Interviewer: The binder covers a mostly helical face of its target, along with a short stretch of neighbouring strand. The target is a RelE/ParE family toxin from a type II toxin-antitoxin system of Bacillota, and the binder is a nanobody.

Target sequence: METTQQYKTAYTETAIQDLEEKADYISCQFRDPALALTWYTRLRDAIQQNLKTMPLKYPLYSIEPWHSKGVRLFTFRNDVVLYSVDEAHACVYIRAVCTKGRDLSSHLTRQEHP

Starting nanobody: QLQLVESGGGLVQAGGSLRLSCTASGFPIYFGWFRQGPGKEREFVASINLLEDSTYYADSVKGRFTISRDNAKNTLYLQMNSLKSEDTAVYYCATPTGYVIDVLTAEEVSYWGKGTRVTVSS

Computed backbone of the complex, before any changes:
């Protein structure tokens, strides 16, 4: 009986800030902190469930330098999760979380070069 | 920017209970309580980590204190039971600006509340 490799998920400082900013936005715009927590919980669970196995199944981001750096896209509802995979350590690094339709390359560039 | 406001401190007799609250102006994923007793350094009490749905406690408070978060109010609580005189301190709400592995350290904290004073009389 064979088992699929399980990957741990880690978040960059940038990814944590992205999550907190969107949760705060939802909480404020809808005056509903419970809604923000629900959004956060669903996204976190989706990331963990979908990336804990075979994390290379989602496409590479086509724009350089991110494509060459191995940055991949996972889309869940209205959010795009940018991540990379360290196969040697069985770890998925969540690098950014953006709302669908944003300029992902500019977002990644700003977060890398503060 | 991010503001943390503690409340619920006061005078309580040993063996008693008290509940502290912390309201955040943002939505921190990591939340924690620290305390500073008279003449002591600020020390970790408890933290909650929403990435892992986990809580952490200092050994001195395990079994007596419970950290929790109210989903509807964006409010962090610290329920303190079986209070002892050594729990006398100013209690601070704290949050980092980055990833935290397990236990939040004081060096990782970016935002502190103003503190709420707890005095446990014998």
């Amino acid at each position: 009986m064979e088992t699929t490799q399980q990957y741990k998920t880690a978040y960059t400082e940038t990814a944590i800030q992205d999550l907190e900013e969107k949760a705060d936005y939802i909480s404020c715009q809808f005056r509903d902190p419970a809604l923000a927590l629900t959004w956060y919980t669903r996204l976190r669970d989706a990331i963990q469930q979908n990336l804990k196995t075979m994390p290379l199944k989602y496409p590479l981001y086509s724009i350089e330098p991110w494509h060459s750096k191995g940055v991949r896209l996972f889309t869940f509802r209205n959010d795009v999760v940018l991540y990379s995979v360290d196969e040697a350590h069985a770890c998925v690094y969540i690098r950014a979380v953006c709302t669908k339709g944003r300029d992902l390359s500019s977002h990644l560039t700003r977060q890398e070069h503060p | 920017q991010l503001q943390l406001v503690e409340s619920g401190g006061g005078l309580v007799q040993a063996g008693g209970s008290l509940r502290l609250s912390c309201t955040a102006s943002g939505f921190p994923i990591y939340f924690g309580w620290f305390r500073q007793g008279p003449g002591k350094e600020r020390e970790f009490v408890a933290s909650i980590n929403l990435l892992e749905d986990s809580t952490y406690y200092a050994d001195s408070v395990k079994g007596r204190f419970t950290i929790s978060r109210d989903n509807a109010k964006n409010t962090l609580y610290l329920q303190m039971n079986s209070l002892k005189s050594e729990d006398t301190a100013v209690y601070y709400c704290a949050t980092p600006t980055g990833y935290v592995i397990d236990v939040l350290t004081a060096e990782e904290v970016s935002y502190w509340g103003k503190g709420t004073r707890v005095t446990v009389s014998s």

What does that surface offer?

Designer: The target's helices present hydrophobic side chains, including I16, L19, A23, L37 and Y40, alongside the charged E13, E20, D24 and R44. Its strand adds T9, A10 and Y11. Numbering runs sequentially along each chain and follows no antibody scheme. All the structures and outcomes here are computed, and none is measured.

Interviewer: What happens with L50V in the nanobody?

Designer: That mutant is predicted to bind worse than the start. L50 lies against the target's Y40 and forms backbone hydrogen bonds with Y40 and R44. Valine is shorter and branches closer to the backbone, so it may fit there less well, but the mutant has no reliable pose to confirm this.

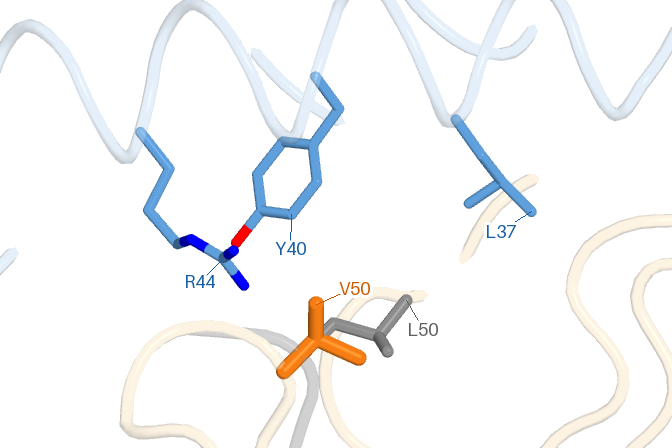
L50V near target L37, Y40 and R44, with the old side chain gray, the new one orange and target residues blue. In every panel, a dashed line is a polar contact in that particular model; the text follows the consensus of the predictions, so the two can differ.

Interviewer: And next door, L51W?

Designer: Predicted binding is far worse. L51 sits among the target's Y11, I16 and Y40, where strand meets helices, and has a backbone hydrogen bond with Y40. Tryptophan's double ring is plausibly too large for that space, although its placement is uncertain.

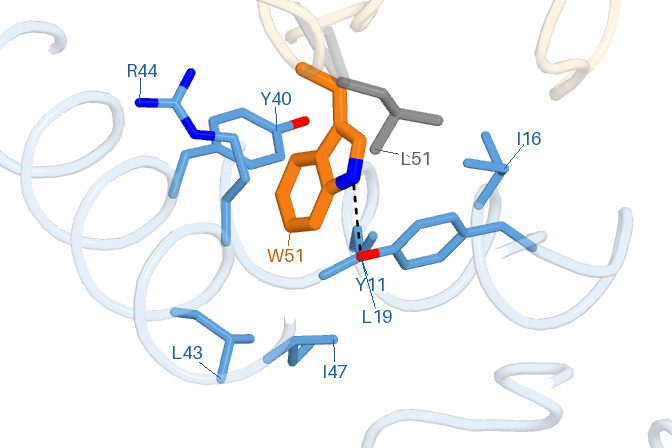
L51W among target residues including Y11, I16, Y40 and R44.

Interviewer: How does F27N fare?

Designer: It is predicted to bind worse. F27 covers A23, D24, A36 and L37 of the target, a largely hydrophobic patch. No dependable pose emerges for the mutant, but a small, polar asparagine would probably cover that patch poorly.

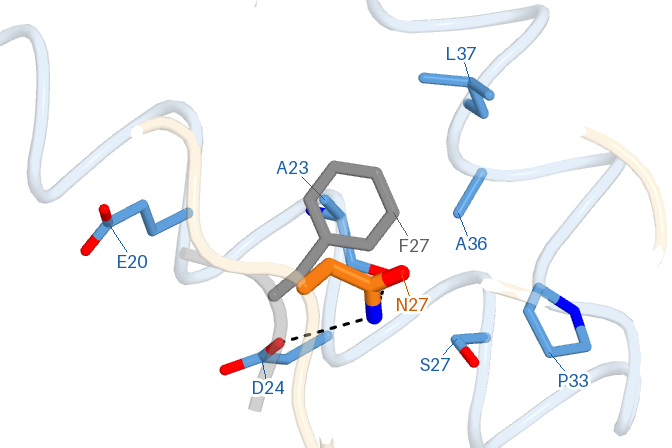
F27N with target residues including A23, D24, A36 and L37.

Interviewer: What about L50W?

Designer: This too is expected to bind worse than the start. The modelled complex is too uncertain to say what becomes of leucine's contacts with target Y40 and R44. With both a smaller and a larger side chain falling short, shape may matter more than hydrophobic bulk.

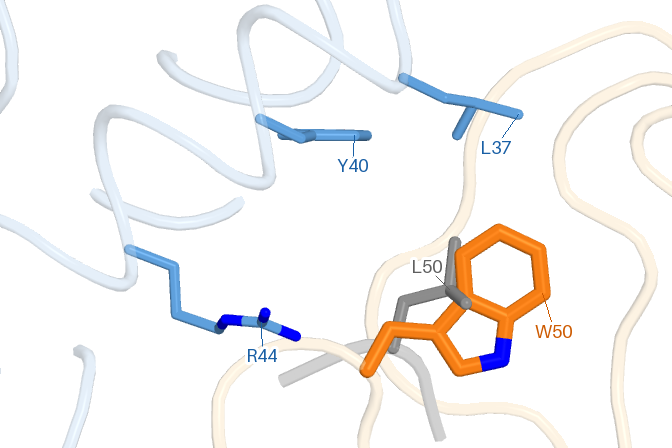
L50W beside target L37, Y40 and R44.

Interviewer: What does G26S do?

Designer: It makes predicted binding worse. G26, in the nanobody's first binding loop, only grazes the target's D24, and the serine mutant cannot be placed with confidence. Glycine permits backbone shapes that other residues resist, and the loop may depend on that freedom.

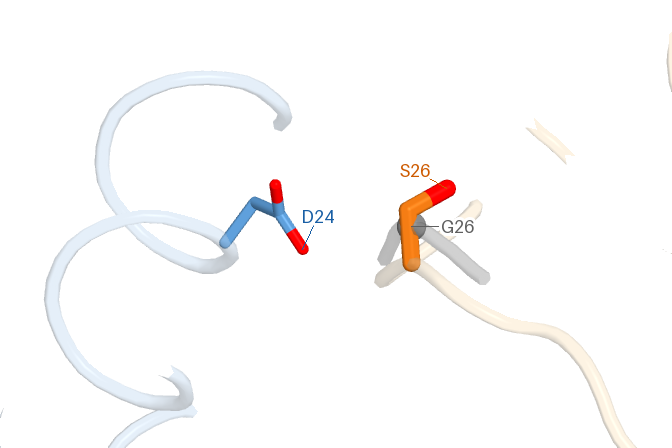
G26S next to target D24.

Interviewer: And L50I?

Designer: The prediction is again for worse binding. Isoleucine matches leucine in size but, like valine, branches next to the backbone. That could disturb the packing against target Y40 or the backbone hydrogen bonds with Y40 and R44, though there is no trustworthy pose to show it.

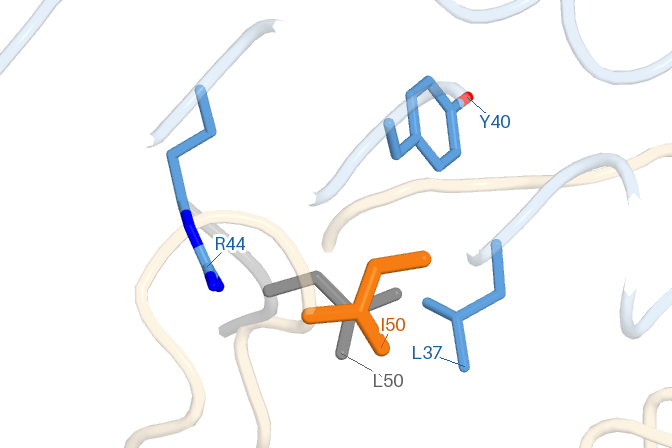
L50I with target L37, Y40 and R44.

Interviewer: Where does I29K come out?

Designer: It is predicted to bind far worse, so the start remains the best design so far. I29 nestles against target L19, E20 and Y40, with a backbone hydrogen bond to E20. Lysine might seem a partner for that glutamate, but burying a charge beside L19 and Y40 probably costs more than pairing could return. The mutant's own contacts are unresolved.

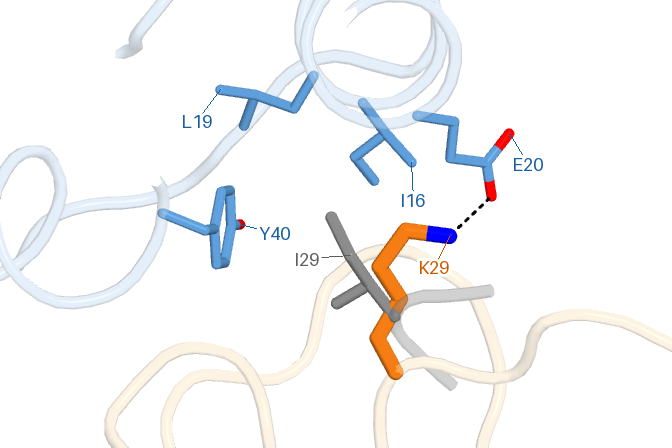
I29K among target I16, L19, E20 and Y40.

Interviewer: What about L51I?

Designer: This mutant is predicted to bind better, and it becomes the best design so far. I51 keeps leucine's packing against target Y11 and I16, while losing both the packing and the backbone hydrogen bond with Y40. The contacts alone don't explain the gain. Perhaps isoleucine's shape suits a space that is too tight for tryptophan. The same swap is unfavorable one position earlier, so even a conservative mutation depends on its surroundings.

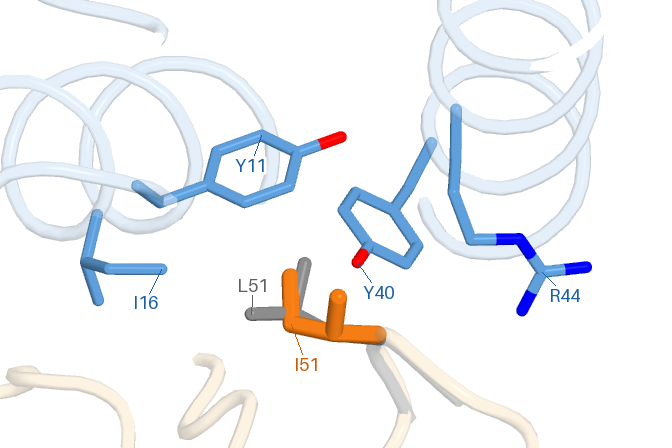
L51I among target Y11, I16, Y40 and R44.

Interviewer: With L51I carried forward, what does Y99W do?

Designer: Modelled binding gets worse. Y99, in the third binding loop, rests on the target's Y11, whereas tryptophan rests on A10. A hydrogen bond between the backbones of binder N71 and target A34 also disappears. Trading an aromatic partner for a small alanine may leave the larger ring with less support.

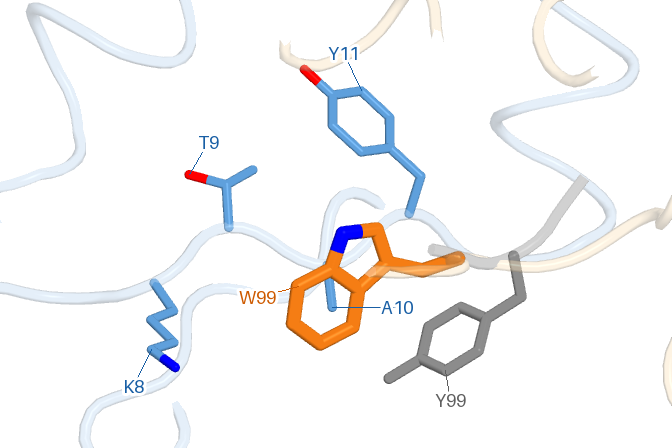
Y99W near target T9, A10 and Y11, with the old binder laid onto the new pose.

Interviewer: How about I29F?

Designer: Predicted binding is about the same, so I29 stays. Phenylalanine preserves the contacts with target L19, E20 and Y40 and reaches A23. Binder F27 gains packing against target S27 and P33, as does binder L50 against target L37. However, L50 loses its backbone hydrogen bonds with Y40 and R44, and binder D53 loses its salt bridge to R44. The added packing and the lost polar contacts appear to cancel.

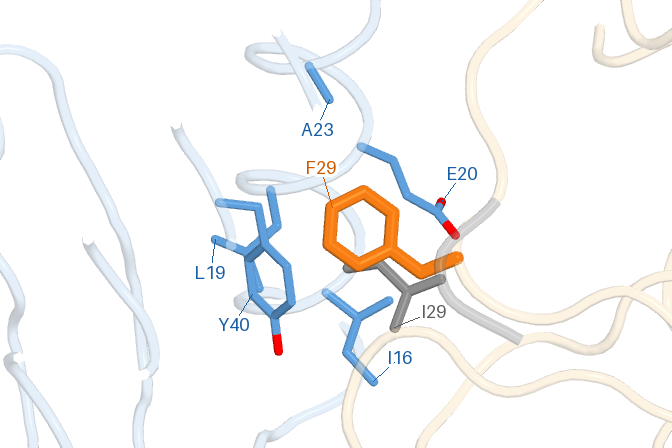
I29F with target I16, L19, E20, A23 and Y40.

Interviewer: And F27T?

Designer: That one is expected to bind worse. Threonine still touches target A23 and L37 but no longer reaches D24 or A36. Binder N71 picks up a contact with target A34, while the salt bridge from binder D53 to target R44 is lost. As with asparagine, a small side chain seems to leave too much of the patch uncovered.

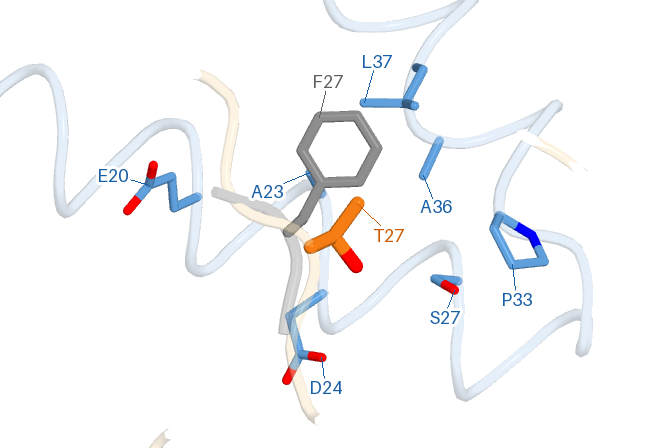
F27T near target residues including A23, D24, A36 and L37.

Interviewer: What comes of F27W?

Designer: It is predicted to bind far better, and it joins L51I in the best design so far. Tryptophan retains target A23, D24 and L37 and exchanges A36 for Y40, a residue that binder I29 and L50 also touch. The broader ring probably ties these contacts into one continuous hydrophobic surface. The gain comes despite the loss of the backbone hydrogen bond between binder N71 and target A34.

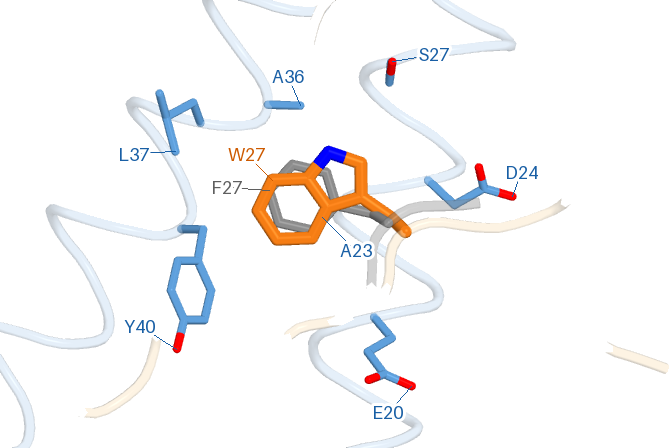
F27W with target residues including A23, D24, L37 and Y40.

Interviewer: On top of those two mutations, what does D53Y do?

Designer: Computed binding becomes far worse. In the best design so far, D53 lies against the target's R44. Tyrosine keeps that contact and adds a hydrogen bond to target T41, but binder Y99 loses its hydrogen bond to the backbone of target T9. That loss, and the removal of a negative charge beside arginine, may outweigh the new bond.

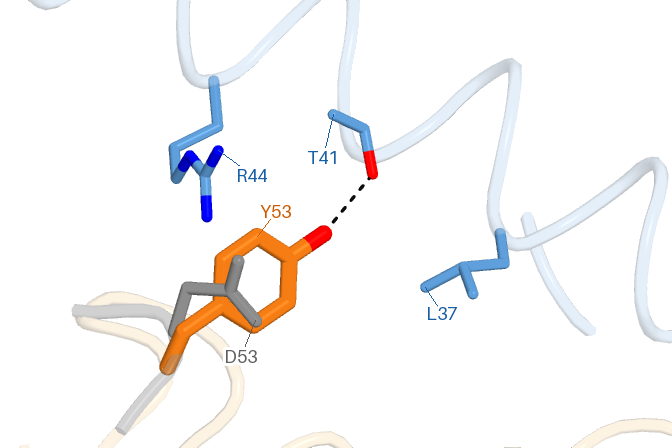
D53Y beside target L37, T41 and R44.

Interviewer: What about Y30H?

Designer: Predicted binding is essentially unchanged, and the mutation is not kept. Y30 only brushes target I16 and E20, and histidine makes no lasting contact with the target. This side chain seems to contribute little to the interface.

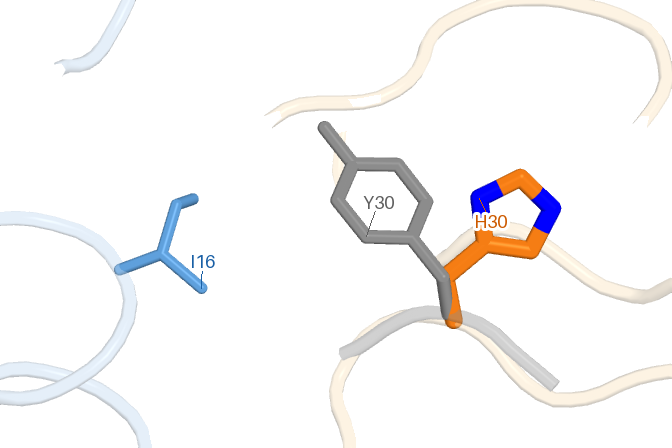
Y30H near target I16.

Interviewer: How does T97R compare?

Designer: The mutant is predicted to bind far worse. T97 scarcely reaches the target's E13, while arginine presses against it. Opposite charges look attractive, yet no salt bridge appears, and the contacts don't account for so large a drop. The long side chain might crowd the third binding loop.

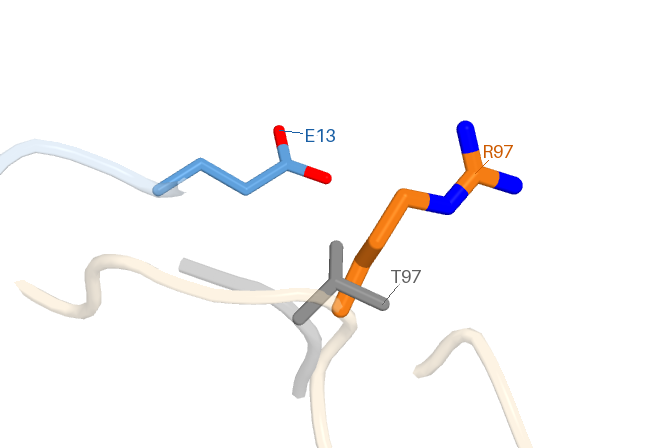
T97R next to target E13.

Interviewer: And G26T?

Designer: Worse binding is predicted. Threonine settles against target D24, which glycine hardly touches, but the extra contact brings no net benefit. Together with the serine result, this suggests that the loop needs glycine's flexibility or its small size.

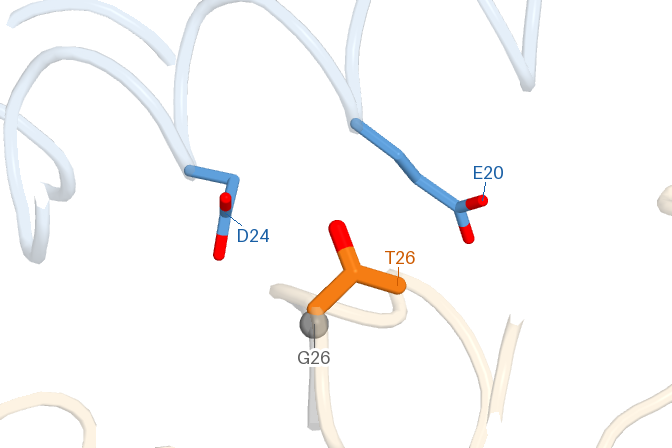
G26T beside target E20 and D24.

Interviewer: What happens with P28Y?

Designer: It is expected to bind worse. Proline makes only a glancing contact with target E20, whereas tyrosine lies against it, and binder W27 gains a backbone hydrogen bond with target D24. Those gains don't explain a decline. Proline restricts the backbone, so it may help hold W27 and I29 in position on either side.

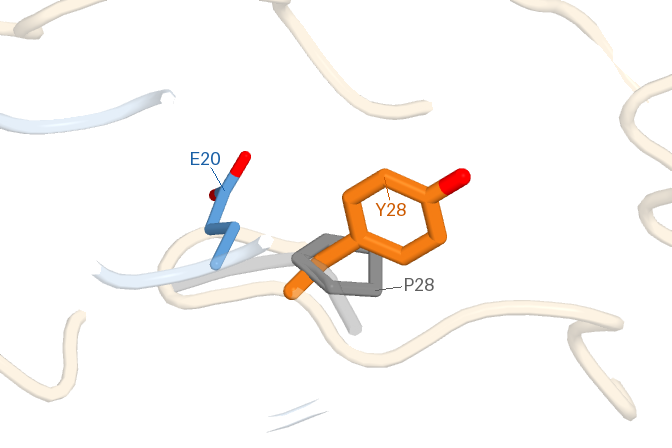
P28Y next to target E20.

Interviewer: And P28Q?

Designer: This mutant is also predicted to bind worse, so P28 stays. Glutamine skims target E20 much as proline does, and the backbone hydrogen bond between binder W27 and target D24 appears again. Two quite different replacements fall short, which supports the idea that proline shapes the loop.

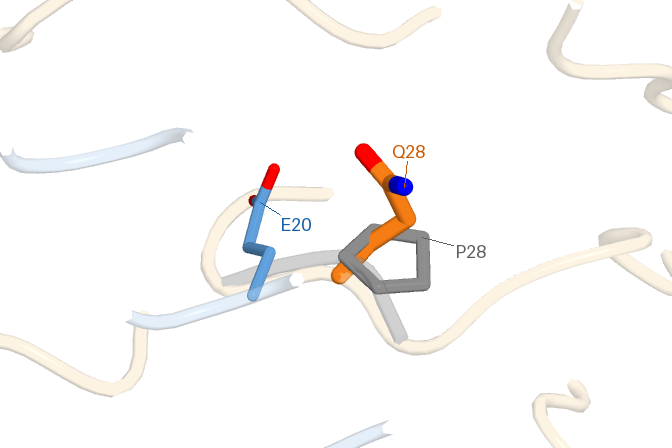
P28Q beside target E20.

Interviewer: Which design comes out best overall?

Designer: The one carrying F27W and L51I. It is predicted to bind far better than the start, and its interface is modelled with confidence.

Its sequence is: QLQLVESGGGLVQAGGSLRLSCTASGWPIYFGWFRQGPGKEREFVASINLIEDSTYYADSVKGRFTISRDNAKNTLYLQMNSLKSEDTAVYYCATPTGYVIDVLTAEEVSYWGKGTRVTVSS

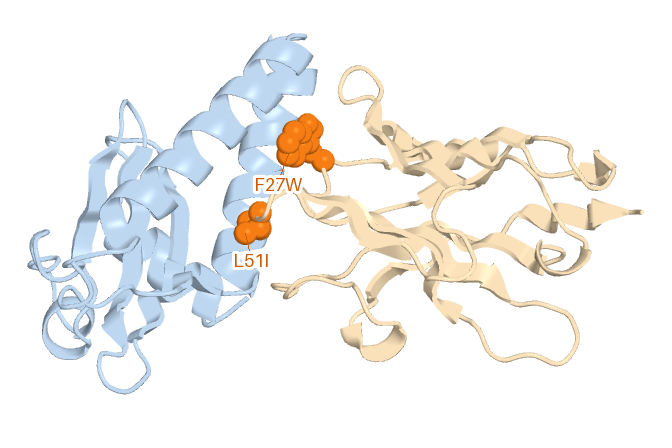
The whole final complex, with the target pale blue, the binder pale orange and the side chains changed by F27W and L51I as orange spheres.

Interviewer: So what does this target want from a binder?

Designer: The predictions favor a fitted hydrophobic surface around the target's Y40. At binder position 27 they favor a large aromatic, with tryptophan the best of those tried, spanning target A23, D24, L37 and Y40. Position 29 takes isoleucine or phenylalanine against target L19, E20 and Y40. Position 50 prefers leucine, with its packing on Y40 and its backbone hydrogen bonds, while position 51 prefers isoleucine against target Y11 and I16.

Around that core, they favor keeping the binder's acidic D53 beside target R44, and its Y99 on the target's strand at T9, A10 and Y11. Binder G26 and P28 are worth retaining too, probably for loop shape, whereas position 30 tolerates histidine.

In the binder, the predictions argue against small polar residues at 27, lysine at 29, tryptophan at 50, 51 or 99, branching next to the backbone at 50, tyrosine at 53 and arginine at 97. Several mutants gain a contact at the rim and are still predicted to bind worse, so any new contact has to be weighed against the charge, fit or loop shape that the old residue supplies.